# Notebook: a helical minibinder against acyloxyacyl hydrolase

The target is a bacterial acyloxyacyl hydrolase, possibly a single domain of the full protein. The binder is a 94-residue minibinder, mostly helical.

Target sequence: MYRKLIKLSILTAMSSVLATEQFLPHLEIYTGGYNVLRSENYFMVGLNYTLKQYDYFSVETGGFISDKDMYYLHIGPRFTYKRLFVSVGPGYYHQGQGLDLGRDLEFKSEVGLKITKNLHIGFFHLSNAGTDDYNPGTEAAYIGFSGF

Starting binder sequence: DDDDDDDDDDEAREVIAEAIELARKVAEKAKKDGDDGDDEEALAGLIILAILQMAKPKGNVRAARIALAIIRAALDDDDDDFFDFLDDDDDDDN

Here is the predicted structure of the unmutated complex.
Amino acid sequence: MYRKLIKLSILTAMSSVLATEQFLPHLEIYTGGYNVLRSENYFMVGLNYTLKQYDYFSVETGGFISDKDMYYLHIGPRFTYKRLFVSVGPGYYHQGQGLDLGRDLEFKSEVGLKITKNLHIGFFHLSNAGTDDYNPGTEAAYIGFSGF
Amino acid sequence: DDDDDDDDDDEAREVIAEAIELARKVAEKAKKDGDDGDDEEALAGLIILAILQMAKPKGNVRAARIALAIIRAALDDDDDDFFDFLDDDDDDDN
Repeated sequence: MYRKLIKLSILTAMSSVLATEQFLPHLEIYTGGYNVLRSENYFMVGLNYTLKQYDYFSVETGGFISDKDMYYLHIGPRFTYKRLFVSVGPGYYHQGQGLDLGRDLEFKSEVGLKITKNLHIGFFHLSNAGTDDYNPGTEAAYIGFSGF
Repeated sequence: DDDDDDDDDDEAREVIAEAIELARKVAEKAKKDGDDGDDEEALAGLIILAILQMAKPKGNVRAARIALAIIRAALDDDDDDFFDFLDDDDDDDN
């Protein structure tokens, strides 16, 4: 029995390596704080994936999960110049039991700084852009990892 | 007098003016680098748009100032040798 478990574990590890090698150059993982400019803030973990890359421009998609069943999904352009990146785009926000941002449609505005090839920081703002009367907005700050 | 309720508006205008200044610096740097500036003008527009979106809600001037500080740090590139060190590829022989 345990010889079969060892063989299964090896096969699983090999499959995981092969799968990640195909997608790793396009993947960013990040963690940080959500609603960080307020006293009540939350932990978040997110992913970002490059759908298409051009010269200074890319189309990115991704999102995060946070406490109280909050999550966010987005898509939009990112421009990168040296260490700077800036992105904007629409997304879908699920409030869960957490922050009320006015509606599910939330636009992300993001700036960030590449520290090394594999490490960056980012800061973004969510807003429904006034499409609802209640638009408090929120901010998040994170450390991101990429270029595996 | 227009100072009483204009303090928040003055801060927002100041932050937006700083974003426009940074956008101008991006375009000027593209000229120095000999670039056509098309992509850098798009980046300048995105900087202005992102800061405008952050600064519009009352009380979010702090968020916009944080974003500007990150942009300034990323554009103040006297320390470009840090990435050259990590790349360990410094052969610039043209």

All of this is in silico: a model computes both the structures and the binding outcomes, and nothing here is measured.

The site on the target is mainly a strand surface rich in apolar and aromatic side chains: F79, Y81, L84, V86, V88, V111 and F123. Around it lie polar and charged groups, among them R38, K82, R83, H125 and E139. In the starting model, binder helices 2 and 3 cover most of the strand surface. Helix 1 reaches Y81, and the loop after helix 2 runs close to E139. Each design below is compared with the parent sequence, meaning the best design so far.

## 1. I71L

Once I71L is introduced, the binder is predicted to become a weaker binder. The parent sequence stays as it is.

Residue 71 is on binder helix 3, where I71 sits against target L84 and V111. With L71 the model no longer settles on a placement it trusts, so the new contacts can't be read. Isoleucine and leucine are equally greasy and the same size, differing only in where they branch. The contacts don't explain the drop.

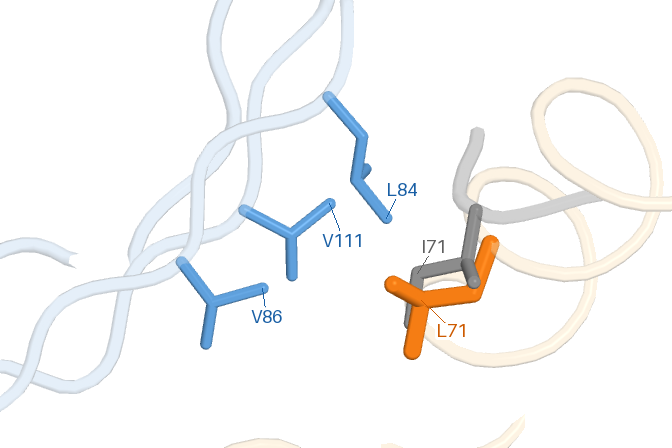
Close-up of I71L with target residues L84, V86 and V111; the old side chain is gray, the new one orange and the target blue. These views use one predicted model apiece and draw its polar contacts as dashes; the text counts only contacts that most of the models share.

## 2. N60Y and I71V

Computationally, the binder carrying N60Y and I71V binds unfavorably compared with the parent sequence, which is kept.

N60 is in the binder loop between helices 2 and 3, and it hydrogen-bonds to target E139. I71 is the helix 3 residue against L84 and V111. Neither Y60 nor V71 can be placed with confidence. Valine is smaller than isoleucine and may fill less of the apolar spot, while tyrosine may give up the asparagine's polar contact. The two swaps arrive together, so the loss can't be divided between them.

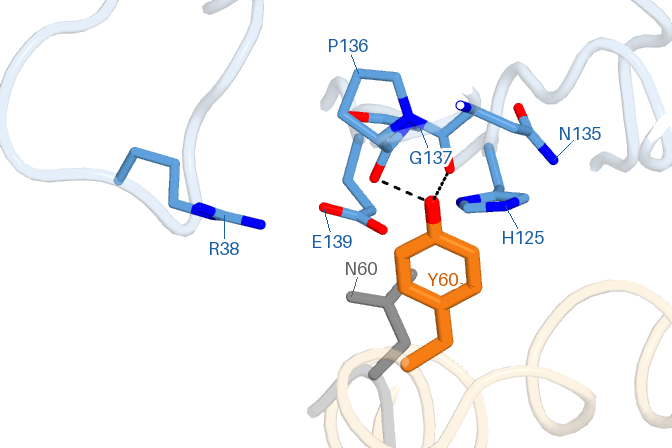
Close-up of N60Y with target residues R38, H125, N135, P136, G137 and E139.

## 3. D39Y and L75V

Here is the call for D39Y with L75V: predicted binding is flat. The parent sequence carries on unchanged.

D39, on binder helix 2, touches target Y56 but also sits near D55, a like charge. Y39 keeps Y56, adds F79 and removes that negative charge. On helix 3, L75 rests against Y81, and the shorter V75 loses any steady hold on the target. I70 also lets go of F123. Gains at one end may be offsetting losses at the other, though the pair doesn't show this directly.

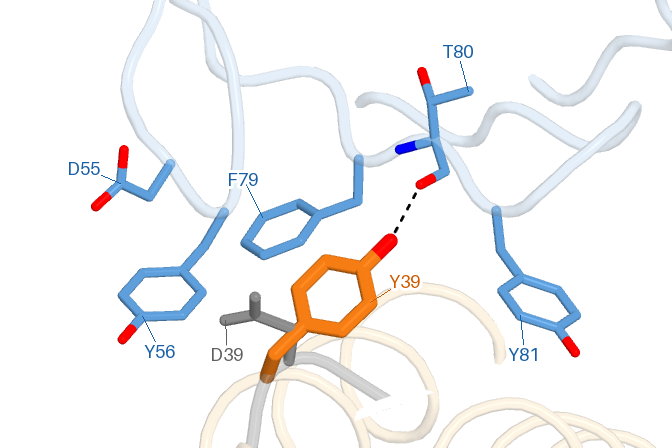
Close-up of D39Y with target residues D55, Y56, F79, T80 and Y81.

## 4. K29L and F82W

Once K29L and F82W are introduced, the binder is predicted to become neither tighter nor weaker. The parent sequence stays.

K29 is on binder helix 1, lying along target Y81. L29 still lies there, and its backbone now hydrogen-bonds to Y81 as well. On helix 4, residue 82 has no steady target contact as either phenylalanine or tryptophan. Elsewhere, the backbone of Q53 gains a hydrogen bond to H125, while F83 loses its contact with R83. Lysine's carbon chain can cover a tyrosine much as leucine does, which may be why so little changes.

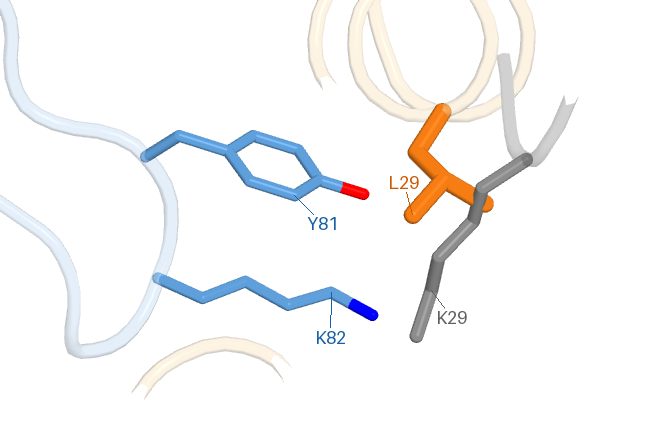
Close-up of K29L with target residues Y81 and K82.

## 5. K58D and D77N

Computationally, the binder carrying K58D and D77N binds favorably compared with the parent sequence. Both swaps are carried forward, and this design becomes the new parent.

K58 is in the loop after binder helix 2 and has no steady target contact; D58 rests against target P136. At the end of helix 3, residue 77 only grazes R83, both as aspartate and as asparagine. The new touch on P136 is the one visible gain, and it looks too small to account for the improvement by itself. The two swaps are not separated, so neither gets the credit.

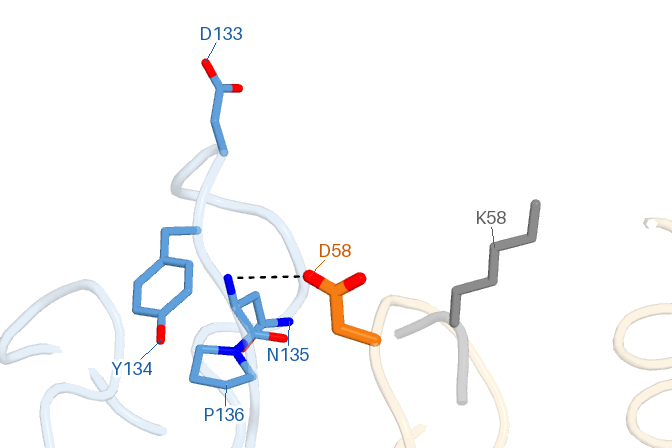
Close-up of K58D with target residues D133, Y134, N135 and P136, the old binder laid onto the new pose.

## 6. L46R and N60F

Here is the call for L46R with N60F: predicted binding is down, and by a large margin. The parent sequence is kept.

L46, on binder helix 2, sits against F79, V86 and V88, a fully apolar patch of the target. N60 in the loop now makes only light contact with L37, H125 and E139. The model finds no trustworthy placement for either R46 or F60. A likely contributor is arginine's charge, which is poorly suited to a patch with nothing polar to answer it. The share owed to N60F stays unknown.

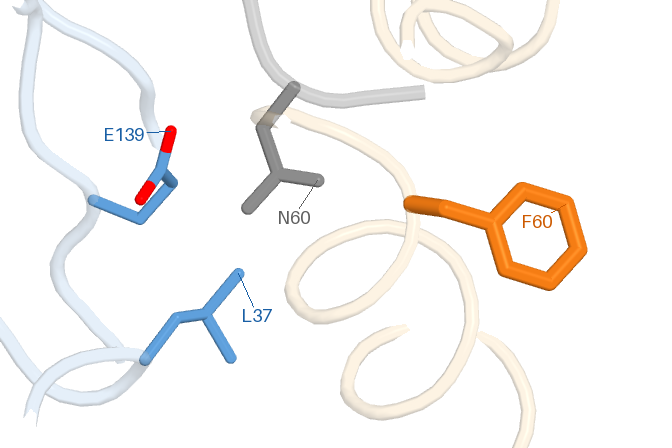
Close-up of N60F with target residues L37 and E139, the variant laid onto the earlier design's pose.

## 7. D39E and I71Y

Once D39E and I71Y are introduced, the binder is predicted to become a much weaker binder. The parent sequence stays as it is.

D39 on binder helix 2 touches Y56 and F79, still near the like charge of D55; E39 keeps the negative charge on a longer side chain. On helix 3, I71 sits between L84 and V111, and Y71 puts a bulky ring with a polar hydroxyl there. Neither new residue is placed with confidence. Tyrosine's size may be the greater problem, but this pair can't prove it.

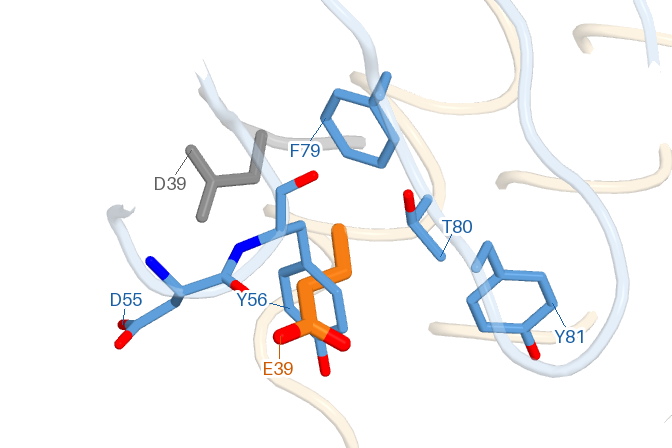
Close-up of D39E with target residues D55, Y56, F79, T80 and Y81, the variant laid onto the earlier design's pose.

## 8. L46A

Computationally, the binder carrying L46A binds favorably compared with the parent sequence. The swap is carried forward in a new parent.

This is a single change, so the effect belongs to position 46 on helix 2. L46 covers F79, V86 and V88; A46 keeps only F79. The binder thus improves while losing contacts at this residue, a reminder that more contacts need not mean better predicted binding. The inference is that a small apolar side chain relieves crowding against this patch.

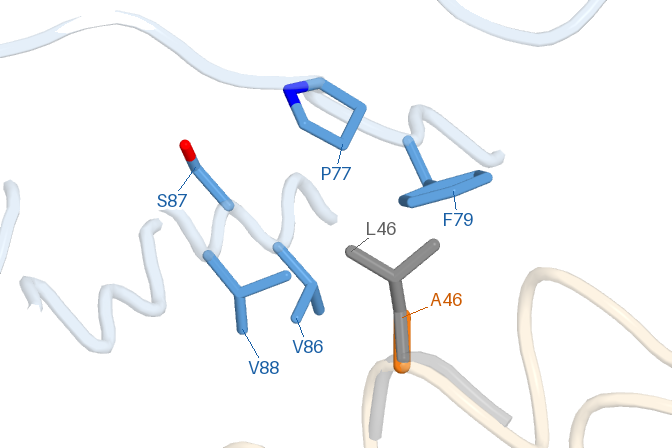
Close-up of L46A with target residues P77, F79, V86, S87 and V88.

## 9. A30M and I71L

Here is the call for A30M with I71L: predicted binding is up. Both swaps enter the new parent sequence.

A30, on binder helix 1, touches only Y81; M30 reaches Y56 as well. On helix 3, L71 holds the same two residues as I71, L84 and V111. Nearby, L43 gains L84 and V86, and A46 gains V86, while Q53 loses a hydrogen bond to S109. Methionine's longer apolar side chain plausibly suits the two tyrosines. I71L on its own is predicted to weaken the starting sequence, but the background has changed since then, so the gain can't be assigned to either swap.

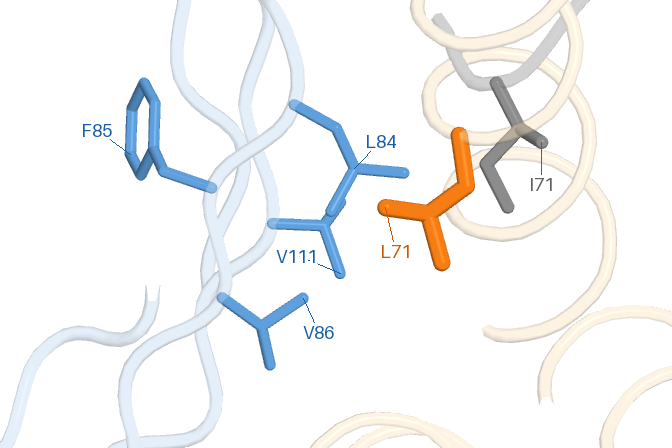
Close-up of I71L with target residues L84, F85, V86 and V111.

## 10. I47V and A74R

Once I47V and A74R are introduced, the binder is predicted to become a far weaker binder. The parent sequence is kept.

I47 on binder helix 2 only grazes V86, and valine is a modest trim. A74 on helix 3 sits against L84 and L113, where R74 brings both length and a positive charge. Neither new side chain has a reliable placement. Arginine's bulk and charge beside two leucines are the likelier cause, though the swaps are not tested apart.

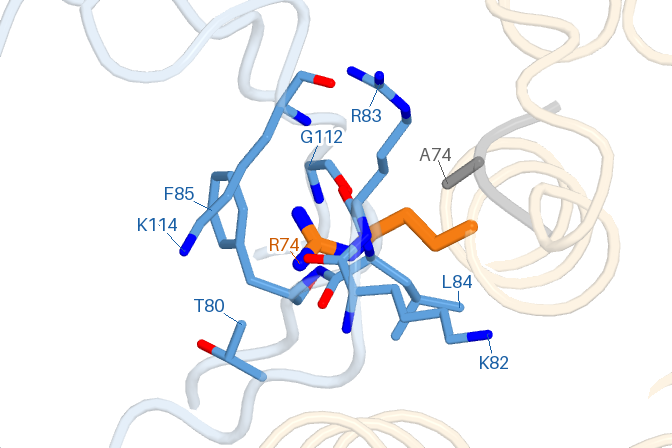
Close-up of A74R with target residues T80, K82, R83, L84, F85, G112 and K114, the variant laid onto the earlier design's pose.

## 11. A42K and K56R

Computationally, the binder carrying A42K and K56R binds comparably to the parent sequence, which stays.

On helix 2, both A42 and K42 rest against F79. In the loop, K56 forms a salt bridge with E139, hydrogen-bonds to the backbone of P136 and touches H125, despite the like charge of R38 nearby. R56 keeps the P136 bond and the awkward neighbor R38, but loses E139 and H125. Both residues at 56 are positively charged, which may be why the outcome barely moves.

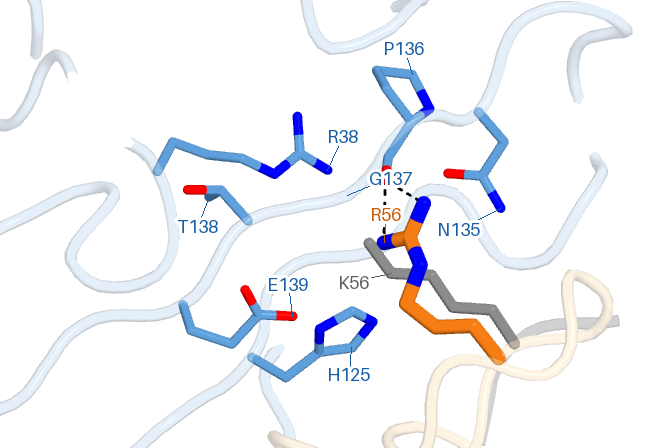
Close-up of K56R with target residues R38, H125, N135, P136, G137, T138 and E139.

## 12. D35V and Q53L

Here is the call for D35V with Q53L: predicted binding is flat. The parent sequence is unchanged.

D35, in the loop after binder helix 1, has no steady target contact; V35 gains Y56. At the end of helix 2, Q53 has a backbone hydrogen bond to H125, whereas L53 only brushes S109 and H125. K56 also drops its contacts with H125 and the backbone of P136. A new apolar touch may be balancing lost polar ones.

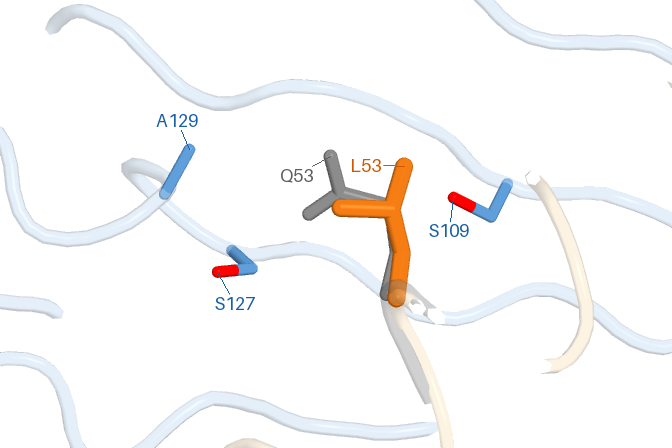
Close-up of Q53L with target residues S109, S127 and A129.

## 13. L43M and D78I

Once L43M and D78I are introduced, the binder is predicted to become neither tighter nor weaker. The parent sequence stays.

L43 on binder helix 2 covers F79, L84 and V86. M43 keeps the first two, gives up V86 and adds T80 and Y81. After helix 3, D78 lies against K82, and I78 touches Y81 too. Q53 gains a hydrogen bond to S109 and D58 touches P136, but K56 again loses H125 and P136. Leucine and methionine are both sizeable and apolar, which fits the small effect.

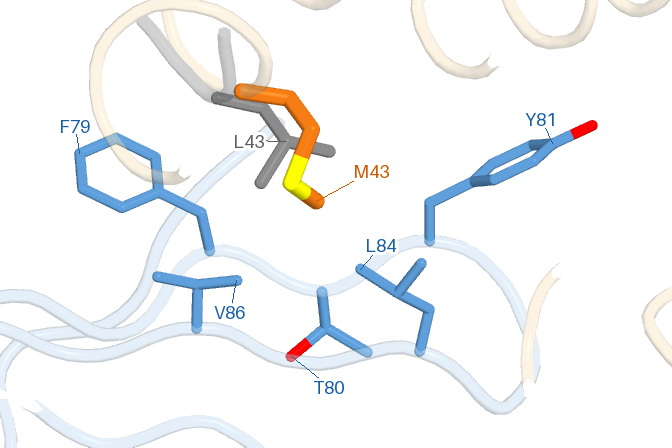
Close-up of L43M with target residues F79, T80, Y81, L84 and V86.

## 14. A42G and D90E

Computationally, the binder carrying A42G and D90E binds comparably to the parent sequence, which is kept.

A42 on helix 2 rests against F79, and G42, with no side chain to offer, only grazes it. Residue 90, near the binder's end, has no steady target contact as aspartate or glutamate, and its charge is the same. The contact at 42 seems to contribute little.

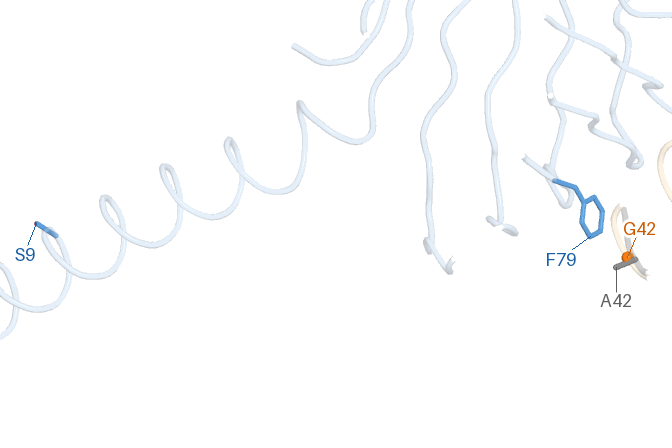
Close-up of A42G with target residues S9 and F79.

## 15. A46F and A50Y

Here is the call for A46F with A50Y: predicted binding is down, and by a large margin. The parent sequence stays.

Both residues are on binder helix 2. A46 touches F79 and V86; F46 touches those plus P77 and V88. A50 only grazes the strands, while Y50 lies against S109, E110 and V111. Yet L43 loses L84 and V86, and L49 loses V88. Two large rings may be crowding out neighbors that already fit, though which ring costs more is unresolved.

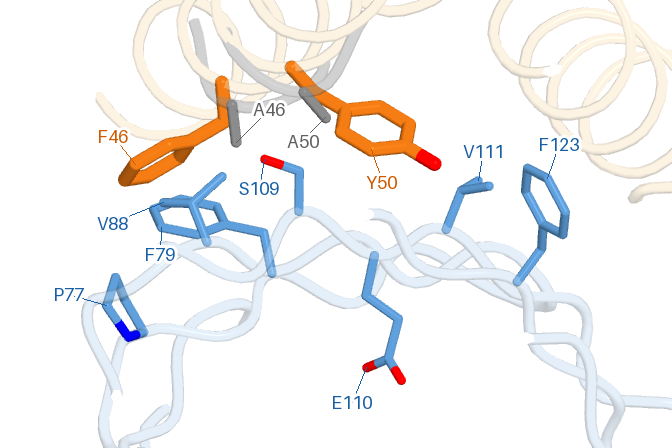
Close-up of A50Y and A46F with target residues P77, F79, V88, S109, E110, V111 and F123.

## 16. A67R

Once A67R is introduced, the binder is predicted to become a far weaker binder. The parent sequence is kept.

A67, on binder helix 3, sits against V111 and F123. R67 has no trustworthy placement. As the only change, it ties the large loss to this position: a long, charged side chain appears unsuited to a spot that a small apolar one fills.

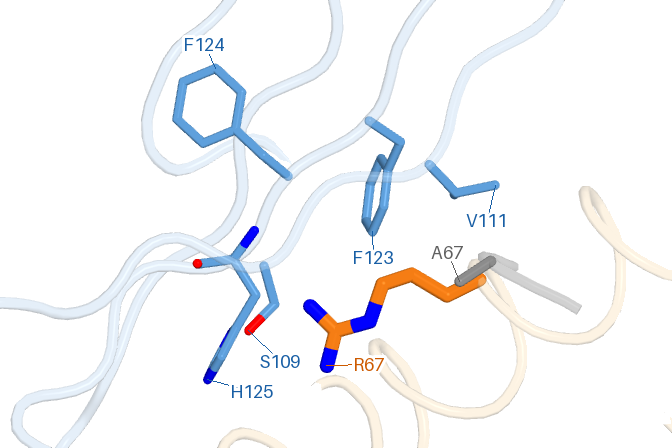
Close-up of A67R with target residues S109, V111, F123, F124 and H125.

## The best design

The overall best is the parent sequence set at design 9, carrying A30M, L46A, K58D, I71L and D77N. It is predicted to bind far better than the starting sequence.

Final binder sequence: DDDDDDDDDDEAREVIAEAIELARKVAEKMKKDGDDGDDEEALAGAIILAILQMAKPDGNVRAARIALAILRAALDNDDDDFFDFLDDDDDDDN

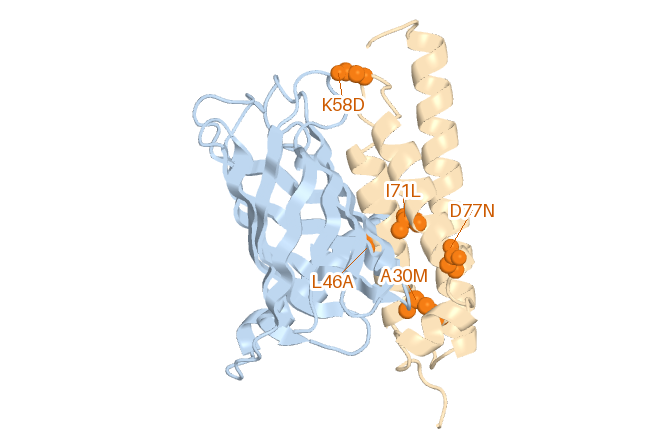
The whole final complex, target pale blue and binder pale orange, with the side chains that differ from the start shown as orange spheres.

## What this target wants from a binder

The predictions favor a snug apolar face on binder helices 2 and 3. On helix 3, positions 67 and 74 sit close to the strands and call for small side chains such as alanine. Arginine at 67 is very costly alone, and at 74 it is costly alongside I47V. Position 46 on helix 2 also favors alanine: it beats leucine in a clean comparison, and the designs with arginine or phenylalanine there fall far behind, each with a second swap present.

Larger apolar residues suit position 43, where leucine and methionine come out level, and position 30, where methionine reaches Y56 and Y81 in a winning pair. Position 71 needs an apolar residue, but the choice between isoleucine and leucine depends on its surroundings; the designs with valine or tyrosine there do worse, again in pairs. L49, M54, I66 and I70 also cover the strands in the final model, but they are never varied.

At the rim, polar partners fit: D33 with Y81 and K82, and K56 with E139. Position 56 accepts arginine, and 42 tolerates lysine or glycine, all in paired tests. What to avoid, as far as these predictions go, is charge or extra bulk pressed into the apolar center, even when it adds contacts.